A cysteine sits in a loop at this site on a bacterial YkuD domain-containing protein, with aromatic, small nonpolar and charged side chains nearby. The binder is a helical miniprotein of 89 residues. Every structure and binding outcome here is a computed prediction, not a laboratory measurement.

The target's sequence is: MLLRICLYLFLLFLPANYTTTRSSSPLIPADPAAAMSSVCRQLYADMQLDSMVDYTAFEQAITGAQAIERRNKDIITLIDFTKPSTEERLYVLDIRHKRLLFSSLVSHGKNSGGNYATSFSNKVNSYKSSLGFFVTENTYQGKNGYSLVLNGLEKGINDRAKERAIVVHGASYCSPSVAVSTGRLGRSFGCPALPPSLAKPIINTIKDGTLLYIYANDKEYLSQSTILSTGRSISPNSIIALNSLIRE

The starting binder's sequence is: MLWEYLRRAAEEFVRRDPRRGWEDPRDAVEEIAEFLDRLAAIRGKGTAEELAERLARYAAEQFDLDEEEAEALRRELVRALERYFEEER

Folding the sequences together gives this model.
């Protein structure tokens, strides 16, 4: 009897968490990483992406989107190089209106691989695709037609994109007929090349300061990306903004 | 069109390249010209001489050109870009 009374009194004094004096905002989560994961899952479900877009790729894209300042935060382009070049693996996402705007083929660099891109580089003369986060800039007309300038944001990973003249453009070798007849898409010197019929509408949608993320299941990139590691330190305001989108 | 002038510079450079190391000269011309066209759109400020110097420097790294080859390309680019600015503005 006495020992049970002591246990009850001890338990009554233990839950000091009933009396926390911390400032409370009902919009600031106690566990930001769990809240971010919950918001990403809900957004992914609301956009109905589960049959098309890899969740890990989507979550990483959203993680970067919260960390990267840019002119237009509504549009995200996601390229998934875990998929073969014969499948649609470029996705244009409207996060604000929760819509998939485009799903497209996209070429990789010739030295990144055959049907699959498995090797990546930031080095000039590599003829390889780079991974990671870019912000789109201006467009121009050139030899390859309507083209889009990219700025690589990740030092040592893709920040030589401009020196390497990496742009988004249309290319006849990036077409469904080439994929069917040869068993792989044509390849670039590292540029993300698009089907000719989709190049203009995609470029017009993603130009002028939108995020572009190139995903692969690449251990070196994942270990080196400061944007992905910094973005995991999620701001409460970023979570509040995302929550307001999914509640609508 | 700027790319036509850049293509001519690439053609003369490949034709005169003392290295003679191009497996396929037509493919080399297309690859060099296409790179220069994209690069000029990204980095294309300045006089003909300033732009030619910049393009040749990046191309030297991209195509593993030595100093003699880079200077040969720069000279072809100066000629082509001066003509472009005079004719196309």
């Amino acid at each position: 009897m006495l020992l049970r009374i002591c246990l009850y009194l001890f338990l009554l004094f233990l839950p000091a968490n009933y009396t926390t004096t911390r400032s409370s905002s009902p919009l600031i989560p106690a566990d930001p990483a769990a809240a971010m994961s919950s918001v990403c899952r809900q957004l992914y479900a609301d956009m109905q992406l589960d049959s098309m877009v890899d969740y890990t790729a989507f979550e990483q894209a959203i993680t970067g989107a919260q960390a990267i300042e840019r002119r237009n935060k509504d549009i995200i382009t996601l390229i998934d190089f875990t998929k073969p070049s014969t499948e649609e693996r470029l996705y244009v996402l409207d996060i604000r209106h929760k819509r998939l705007l485009f799903s497209s083929l996209v070429s990789h660099g010739k030295n990144s691989g055959g049907n699959y891109a498995t090797s990546f580089s930031n080095k000039v003369n590599s003829y390889k695709s780079s991974l990671g986060f870019f912000v789109t800039e201006n467009t121009y007309q050139g030899k390859n037609g309507y083209s889009l300038v990219l700025n690589g944001l990740e030092k040592g990973i893709n920040d030589r994109a401009k020196e390497r003249a990496i742009v988004v453009h249309g290319a006849s070798y990036c077409s469904p007929s080439v994929a069917v007849s040869t068993g792989r898409l044509g390849r670039s010197f590292g540029c993300p090349a698009l089907p000719p019929s989709l190049a203009k509408p995609i470029i017009n949608t993603i130009k002028d300061g939108t995020l572009l993320y190139i995903y692969a299941n690449d251990k070196e990139y994942l270990s080196q990306s400061t944007i992905l590691s910094t973005g995991r330190s999620i701001s409460p305001n970023s979570i509040i903004a995302l929550n307001s989108l999914i509640r609508e | 069109m700027l790319w036509e002038y850049l293509r001519r510079a690439a053609e003369e450079f490949v034709r005169r390249d003392p290295r003679r190391g191009w497996e396929d000269p037509r493919d080399a011309v297309e690859e060099i010209a296409e790179f220069l066209d994209r690069l000029a759109a990204i980095r294309g400020k300045g006089t003909a001489e300033e732009l030619a110097e910049r393009l040749a420097r990046y191309a030297a790294e991209q195509f593993d050109l030595d100093e003699e080859e880079a200077e040969a390309l720069r000279r072809e680019l100066v000629r082509a870009l001066e003509r472009y600015f005079e004719e196309e503005r």

The binder meets the target mainly through its second helix, where Arg38 reaches that cysteine, the target's Cys191. Its first and third helices add further contacts. Each variant is made from the best design so far, called the baseline, and compared with it.

Is the D37Q/A41D/E61I/Q62S version a better binder than the starting design? No, it is predicted to be far poorer. In the baseline's second helix, Asp37 hydrogen-bonds to the backbone of target Lys143, and Ala41 rests on target Tyr140. In the third, Glu61 forms a salt bridge with target Arg160, and Gln62 hydrogen-bonds to the backbone of target Asn125.

The variant cannot be placed reliably on the target. Isoleucine cannot keep the salt bridge, and aspartate may sit badly against an aromatic ring, but no single mutation can be blamed.

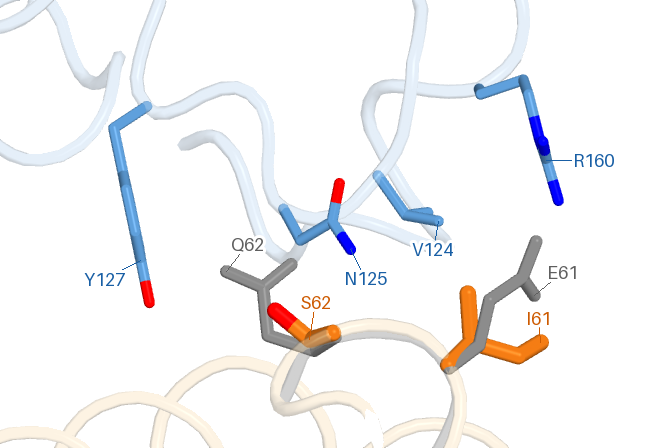
E61I/Q62S is overlaid on the baseline pose, with old side chains in gray, new ones in orange, and target Val124, Asn125, Tyr127 and Arg160 in blue. These views use one predicted model apiece and draw its polar contacts as dashes; the discussion ignores those that don't recur across predictions.

Is the E31D/L39F/R43W/E61L variant a weaker or stronger partner for the target? Weaker, the prediction suggests. In the binder's second helix, Glu31 hydrogen-bonds to target Tyr127 and lies against both it and Phe189, whereas the shorter aspartate keeps only Phe189. Binder position 39 trades target Ala165 for Glu163. Trp43 leans on target Lys162 and hydrogen-bonds to its backbone, where the arginine made only glancing contact.

Binder Leu61 still touches target Val124 and adds a backbone hydrogen bond to Asn125, but the Arg160 salt bridge is gone. The lost polar contacts may outweigh the new ones.

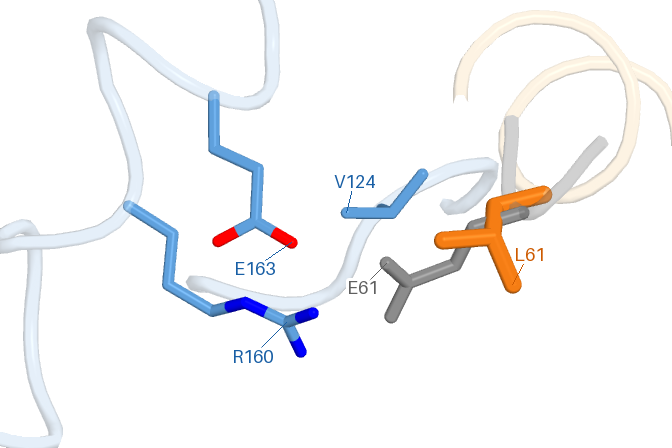
E61L is shown with target Val124, Arg160 and Glu163.

Is R38P harmful or helpful? Very harmful, by prediction. The binder's Arg38 hydrogen-bonds to the backbone of target Ala165 and stretches along Ala165, Val167 and Cys191. With proline, no dependable bound arrangement emerges. Proline lacks arginine's reach and hydrogen-bond donors, and it also tends to break helices, so the cause could be lost contacts, a distorted second helix or both.

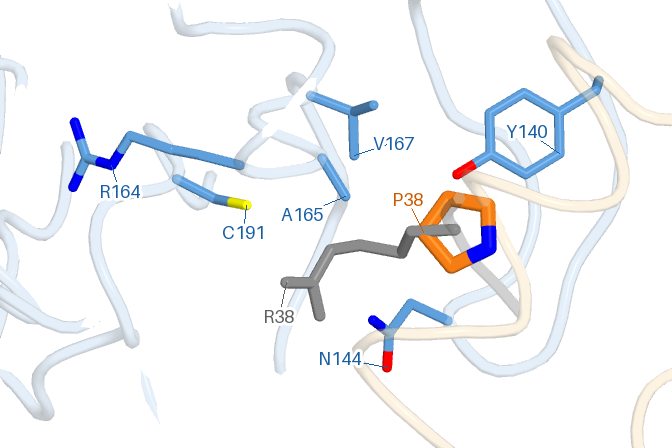
R38P is overlaid on the baseline pose near target Ala165, Val167 and Cys191.

Does the E31D/F35W/A41S/E61S variant enhance binding? No, it sharply reduces predicted binding, and its position on the target is uncertain. The baseline's Phe35, in the second helix, lies against target Arg164 and Ala165, where tryptophan may be too bulky. Elsewhere in the binder, Asp31 may again fall short of target Tyr127, Ser41 adds polarity at the position facing Tyr140, and Ser61 has no charge to offer Arg160. These effects cannot be separated.

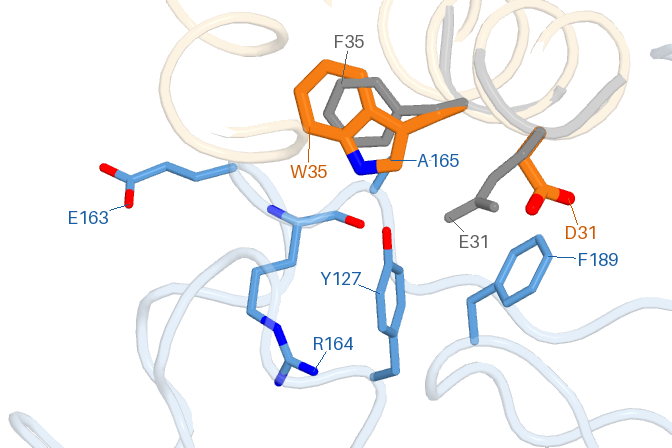
E31D/F35W is overlaid on the baseline pose beside target Tyr127, Arg164, Ala165 and Phe189.

Would you expect E31D/R38L/R43Y/Y58A to help the binder engage the target? No, it is expected to hinder engagement severely, and it yields no trustworthy complex. Leucine suits a helix, but its side chain cannot replace the hydrogen bond from binder Arg38 to target Ala165. Y58A removes the third-helix ring that rests on target Glu163, E31D shortens the partner of target Tyr127, and R43Y alters a marginal contact. Losing Arg38 is a plausible cause, though it is not isolated here.

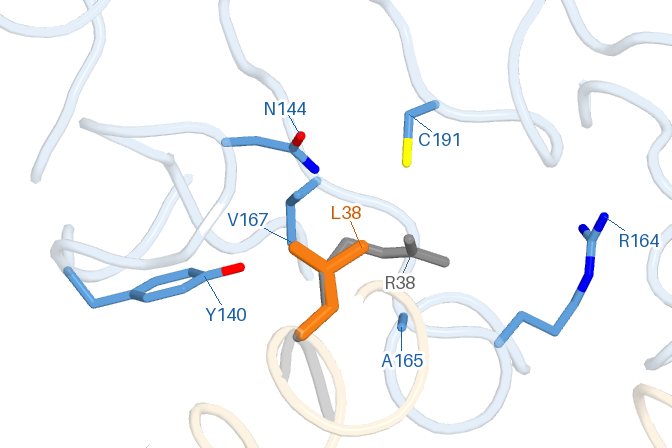
R38L is shown among target Tyr140, Ala165, Val167 and Cys191.

Suppose D17H were introduced into the binder: what would happen to its binding? It is predicted to improve. Position 17 lies in a binder loop, and neither aspartate nor histidine makes a lasting contact with the target, so the contacts do not explain the gain. His17 is carried forward in the new baseline.

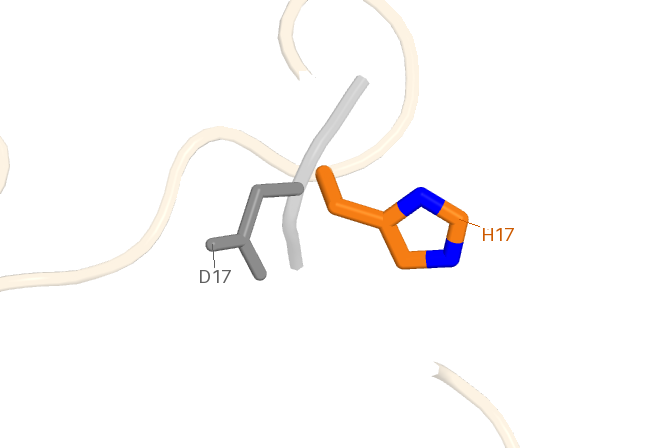
D17H is shown, with no target residue near enough to draw.

Is the F35V version a better binder than the baseline? No, it is computed to be far poorer. The binder's Phe35 covers target Arg164 and Ala165, and with valine there the binder finds no convincing placement. The smaller side chain probably cannot span that surface, and its branching near the backbone is less favorable in a helix. Because the mutation stands alone, it shows that this position matters to the prediction.

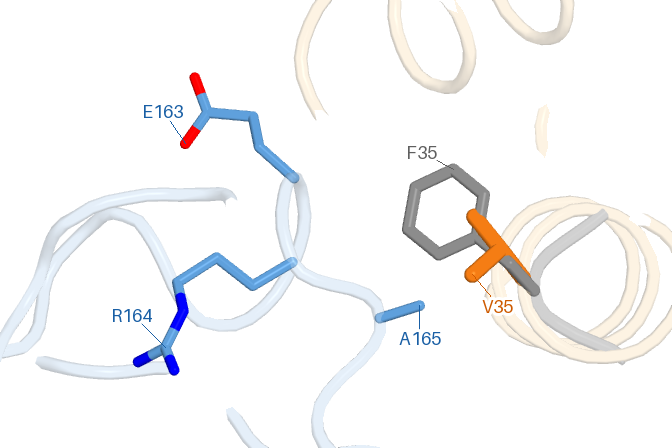
F35V is overlaid on the baseline pose next to target Glu163, Arg164 and Ala165.

Is the A41G/F85Y variant a weaker or stronger partner? Stronger, as modelled. Without the alanine's methyl group, binder position 41 only grazes target Tyr140. Binder Asp37 meanwhile regains a contact with target Gly142 that the starting design also shows. Position 85, in the binder's fourth helix, has no consistent target contact as either phenylalanine or tyrosine.

Less bulk beside Tyr140 might let the second helix settle more comfortably, but the gain belongs to the pair. Both mutations join the baseline.

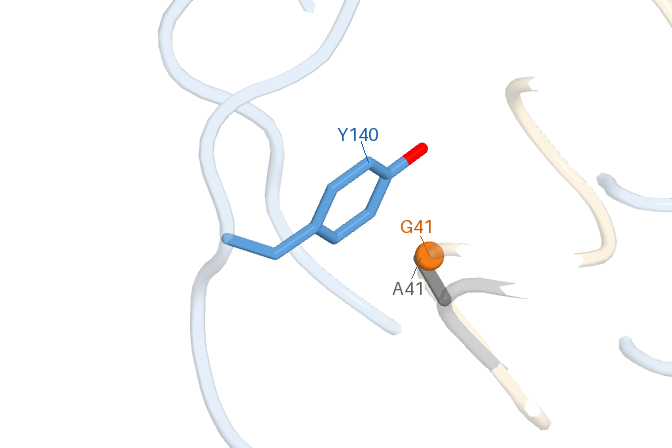
A41G is shown beside target Tyr140.

Is E31M/F35I/L39D/E61L harmful or helpful? Very harmful, according to the prediction, which leaves the binding mode unresolved. Methionine gives up the hydrogen bond from binder Glu31 to target Tyr127, and leucine gives up Glu61's salt bridge to target Arg160. Around target Ala165, the binder's Phe35 ring becomes a smaller branched side chain, recalling F35V, and its nonpolar Leu39 becomes charged. Any of these could contribute.

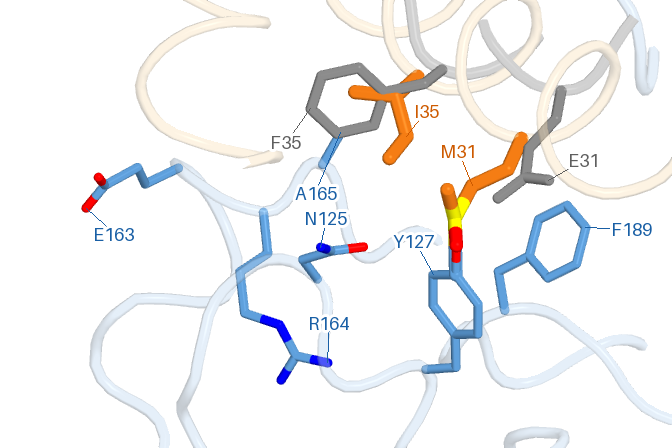
E31M/F35I is shown with target Tyr127, Arg164, Ala165 and Phe189.

Does the D37Y/R38A/G41E/I42L variant enhance binding? No, computed binding falls steeply, with no reliable structure of the complex. In the baseline's second helix, Ile42 nestles among target Val149, Lys162, Ala165 and Val167, a largely nonpolar patch that leucine's different shape may fit less well.

Alanine cannot reach the target as Arg38 does, tyrosine replaces the carboxylate that bonds to the backbone of target Lys143, and glutamate brings bulk and charge toward target Tyr140. With so much of the helix face altered, the individual costs are unknown.

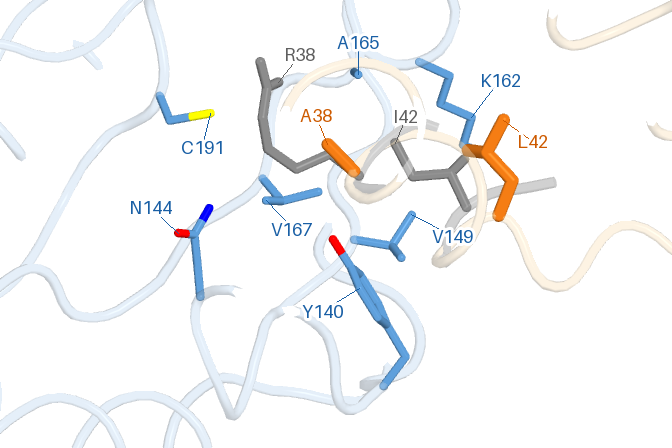
R38A/I42L is overlaid on the baseline pose among target Val149, Lys162, Ala165, Val167 and Cys191.

Would you expect D66S to help the binder engage the target? No, predicted engagement is about the same. This binder loop position holds no regular contact with the target before or after, which fits the small consequence of removing its charge. The baseline keeps Asp66.

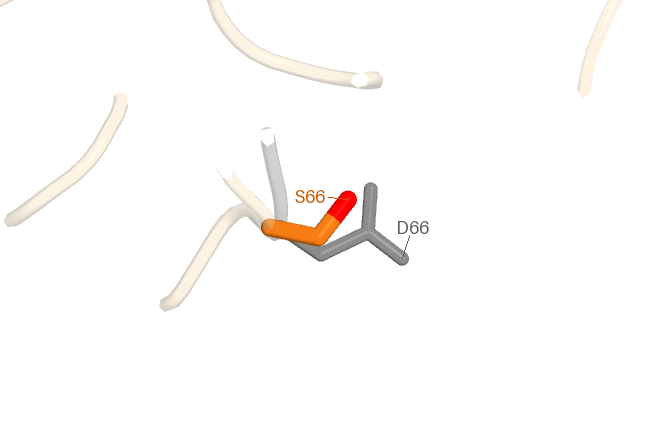
D66S is shown, with no target residue within drawing range.

Suppose E31T/F35L/E61G/Q62K were introduced: what would happen to binding? It is predicted to weaken greatly, and the variant has no well-defined place on the target. The binder loses the glutamates that meet target Tyr127 and Arg160, along with the Phe35 ring. Its Gln62, which lies against target Val124 and Asn125 and bonds to the latter's backbone, trades an amide for a positive charge. Glycine may also loosen the third helix, though none of these explanations is tested alone.

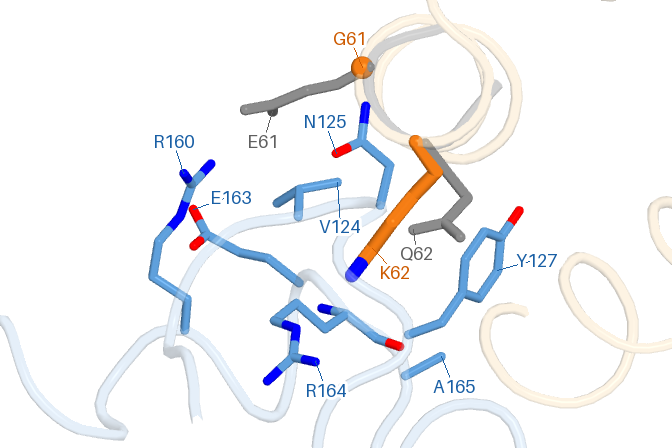
E61G/Q62K is overlaid on the baseline pose near target Val124, Asn125 and Arg160.

Is the W3Y/V14I/R26E/R43Q version a better binder than the baseline? Yes, it is predicted to be the better one. In the binder's first helix, Tyr3 lies against target Lys143 just as tryptophan does. Positions 14 and 26, in the first and second helices, make no persistent target contact in either form. Binder Arg43 skims target Lys162 and Glu163, while Gln43 skims only Lys162.

These similar contacts do not account for the gain. Removing two arginines might suit a site bearing several lysines and arginines, but that is an inference. All four mutations enter the baseline.

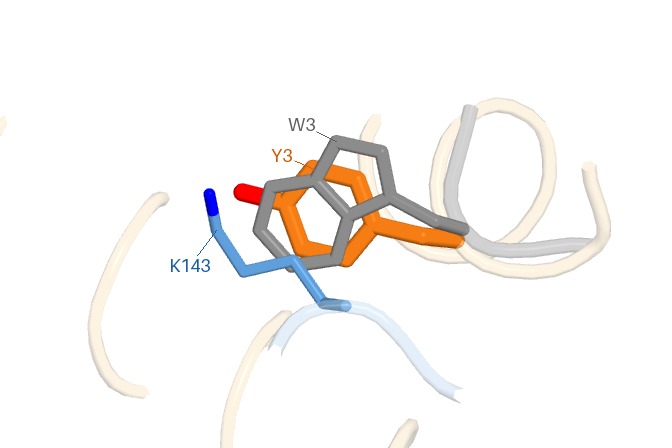
W3Y is shown against target Lys143.

Is the Y58D/Q62E variant a weaker or stronger partner? Weaker, in the modelled complex. Binder Asp58 still touches target Glu163, but it puts a negative charge beside another where there was an aromatic ring. Binder Glu62 keeps the hydrogen bond to the backbone of target Asn125, yet loses the glutamine's close fit against Val124 and Asn125. Repulsion and reduced packing are both plausible causes.

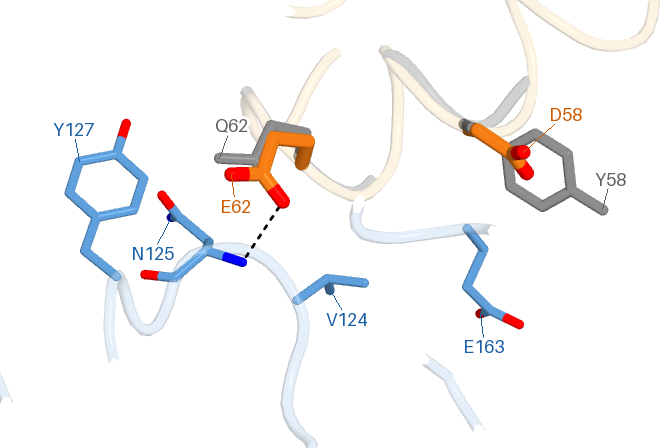
Y58D/Q62E is shown with target Val124, Asn125, Tyr127 and Glu163.

Is Y3E harmful or helpful? Harmful, by prediction. Binder Glu3 stays against target Lys143 and even adds a salt bridge, so the contacts alone do not explain the loss. An exposed ion pair often gains little in competition with water, and a ring, whether tyrosine or tryptophan, may cover the lysine's hydrocarbon stretch better. Tyr3 stays.

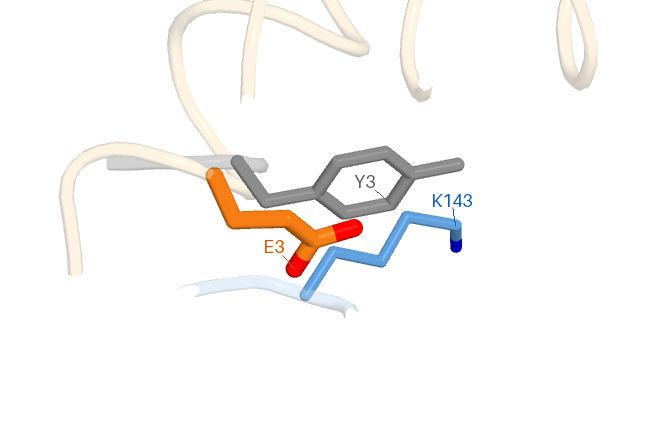
Y3E is shown next to target Lys143.

The best design overall carries W3Y/V14I/D17H/R26E/A41G/R43Q/F85Y. It is predicted to bind far better than the starting design, and its interface is modelled with confidence.

Its sequence is: MLYEYLRRAAEEFIRRHPRRGWEDPEDAVEEIAEFLDRLAGIQGKGTAEELAERLARYAAEQFDLDEEEAEALRRELVRALERYYEEER

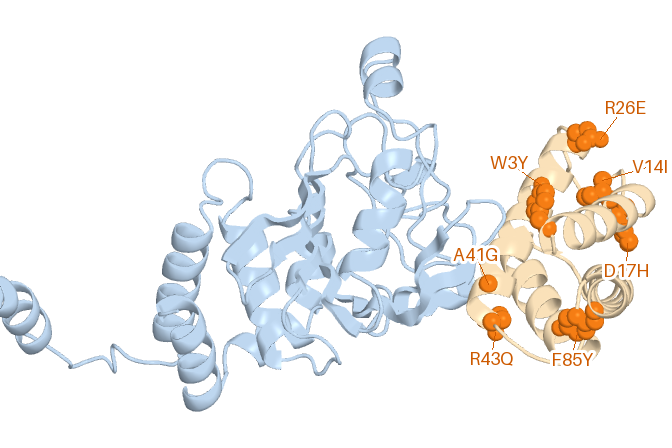
The final complex is shown with the target in pale blue, the binder in pale orange, and side chains that differ from the start as orange spheres.

What does this target want from a binder? The predictions favor a helix that covers the loop around target Ala165 with a phenyl ring at binder position 35, a long hydrogen-bonding arginine at 38, and nonpolar Leu39 and Ile42. Single mutations support Phe35 and Arg38, although the proline test also risks disturbing the helix.

Around that center, they favor keeping binder Glu31 for target Tyr127, Asp37 for the Lys143 backbone, Glu61 for Arg160, Gln62 for Asn125 and Tyr58 for Glu163, all on the evidence of combined mutations. Binder Glu34 hydrogen-bonds to target Asn144 but is untested. At the edge, they favor an aromatic residue at binder position 3 and, less certainly, a minimal one at 41.

The changes to avoid are shrinking Phe35, replacing Arg38, stripping the surrounding polar contacts, and placing an acid at binder position 3 or, more tentatively, at 39, 41 or 58. Every predicted gain leaves the central side chains intact and comes from mutations at the rim or away from the interface.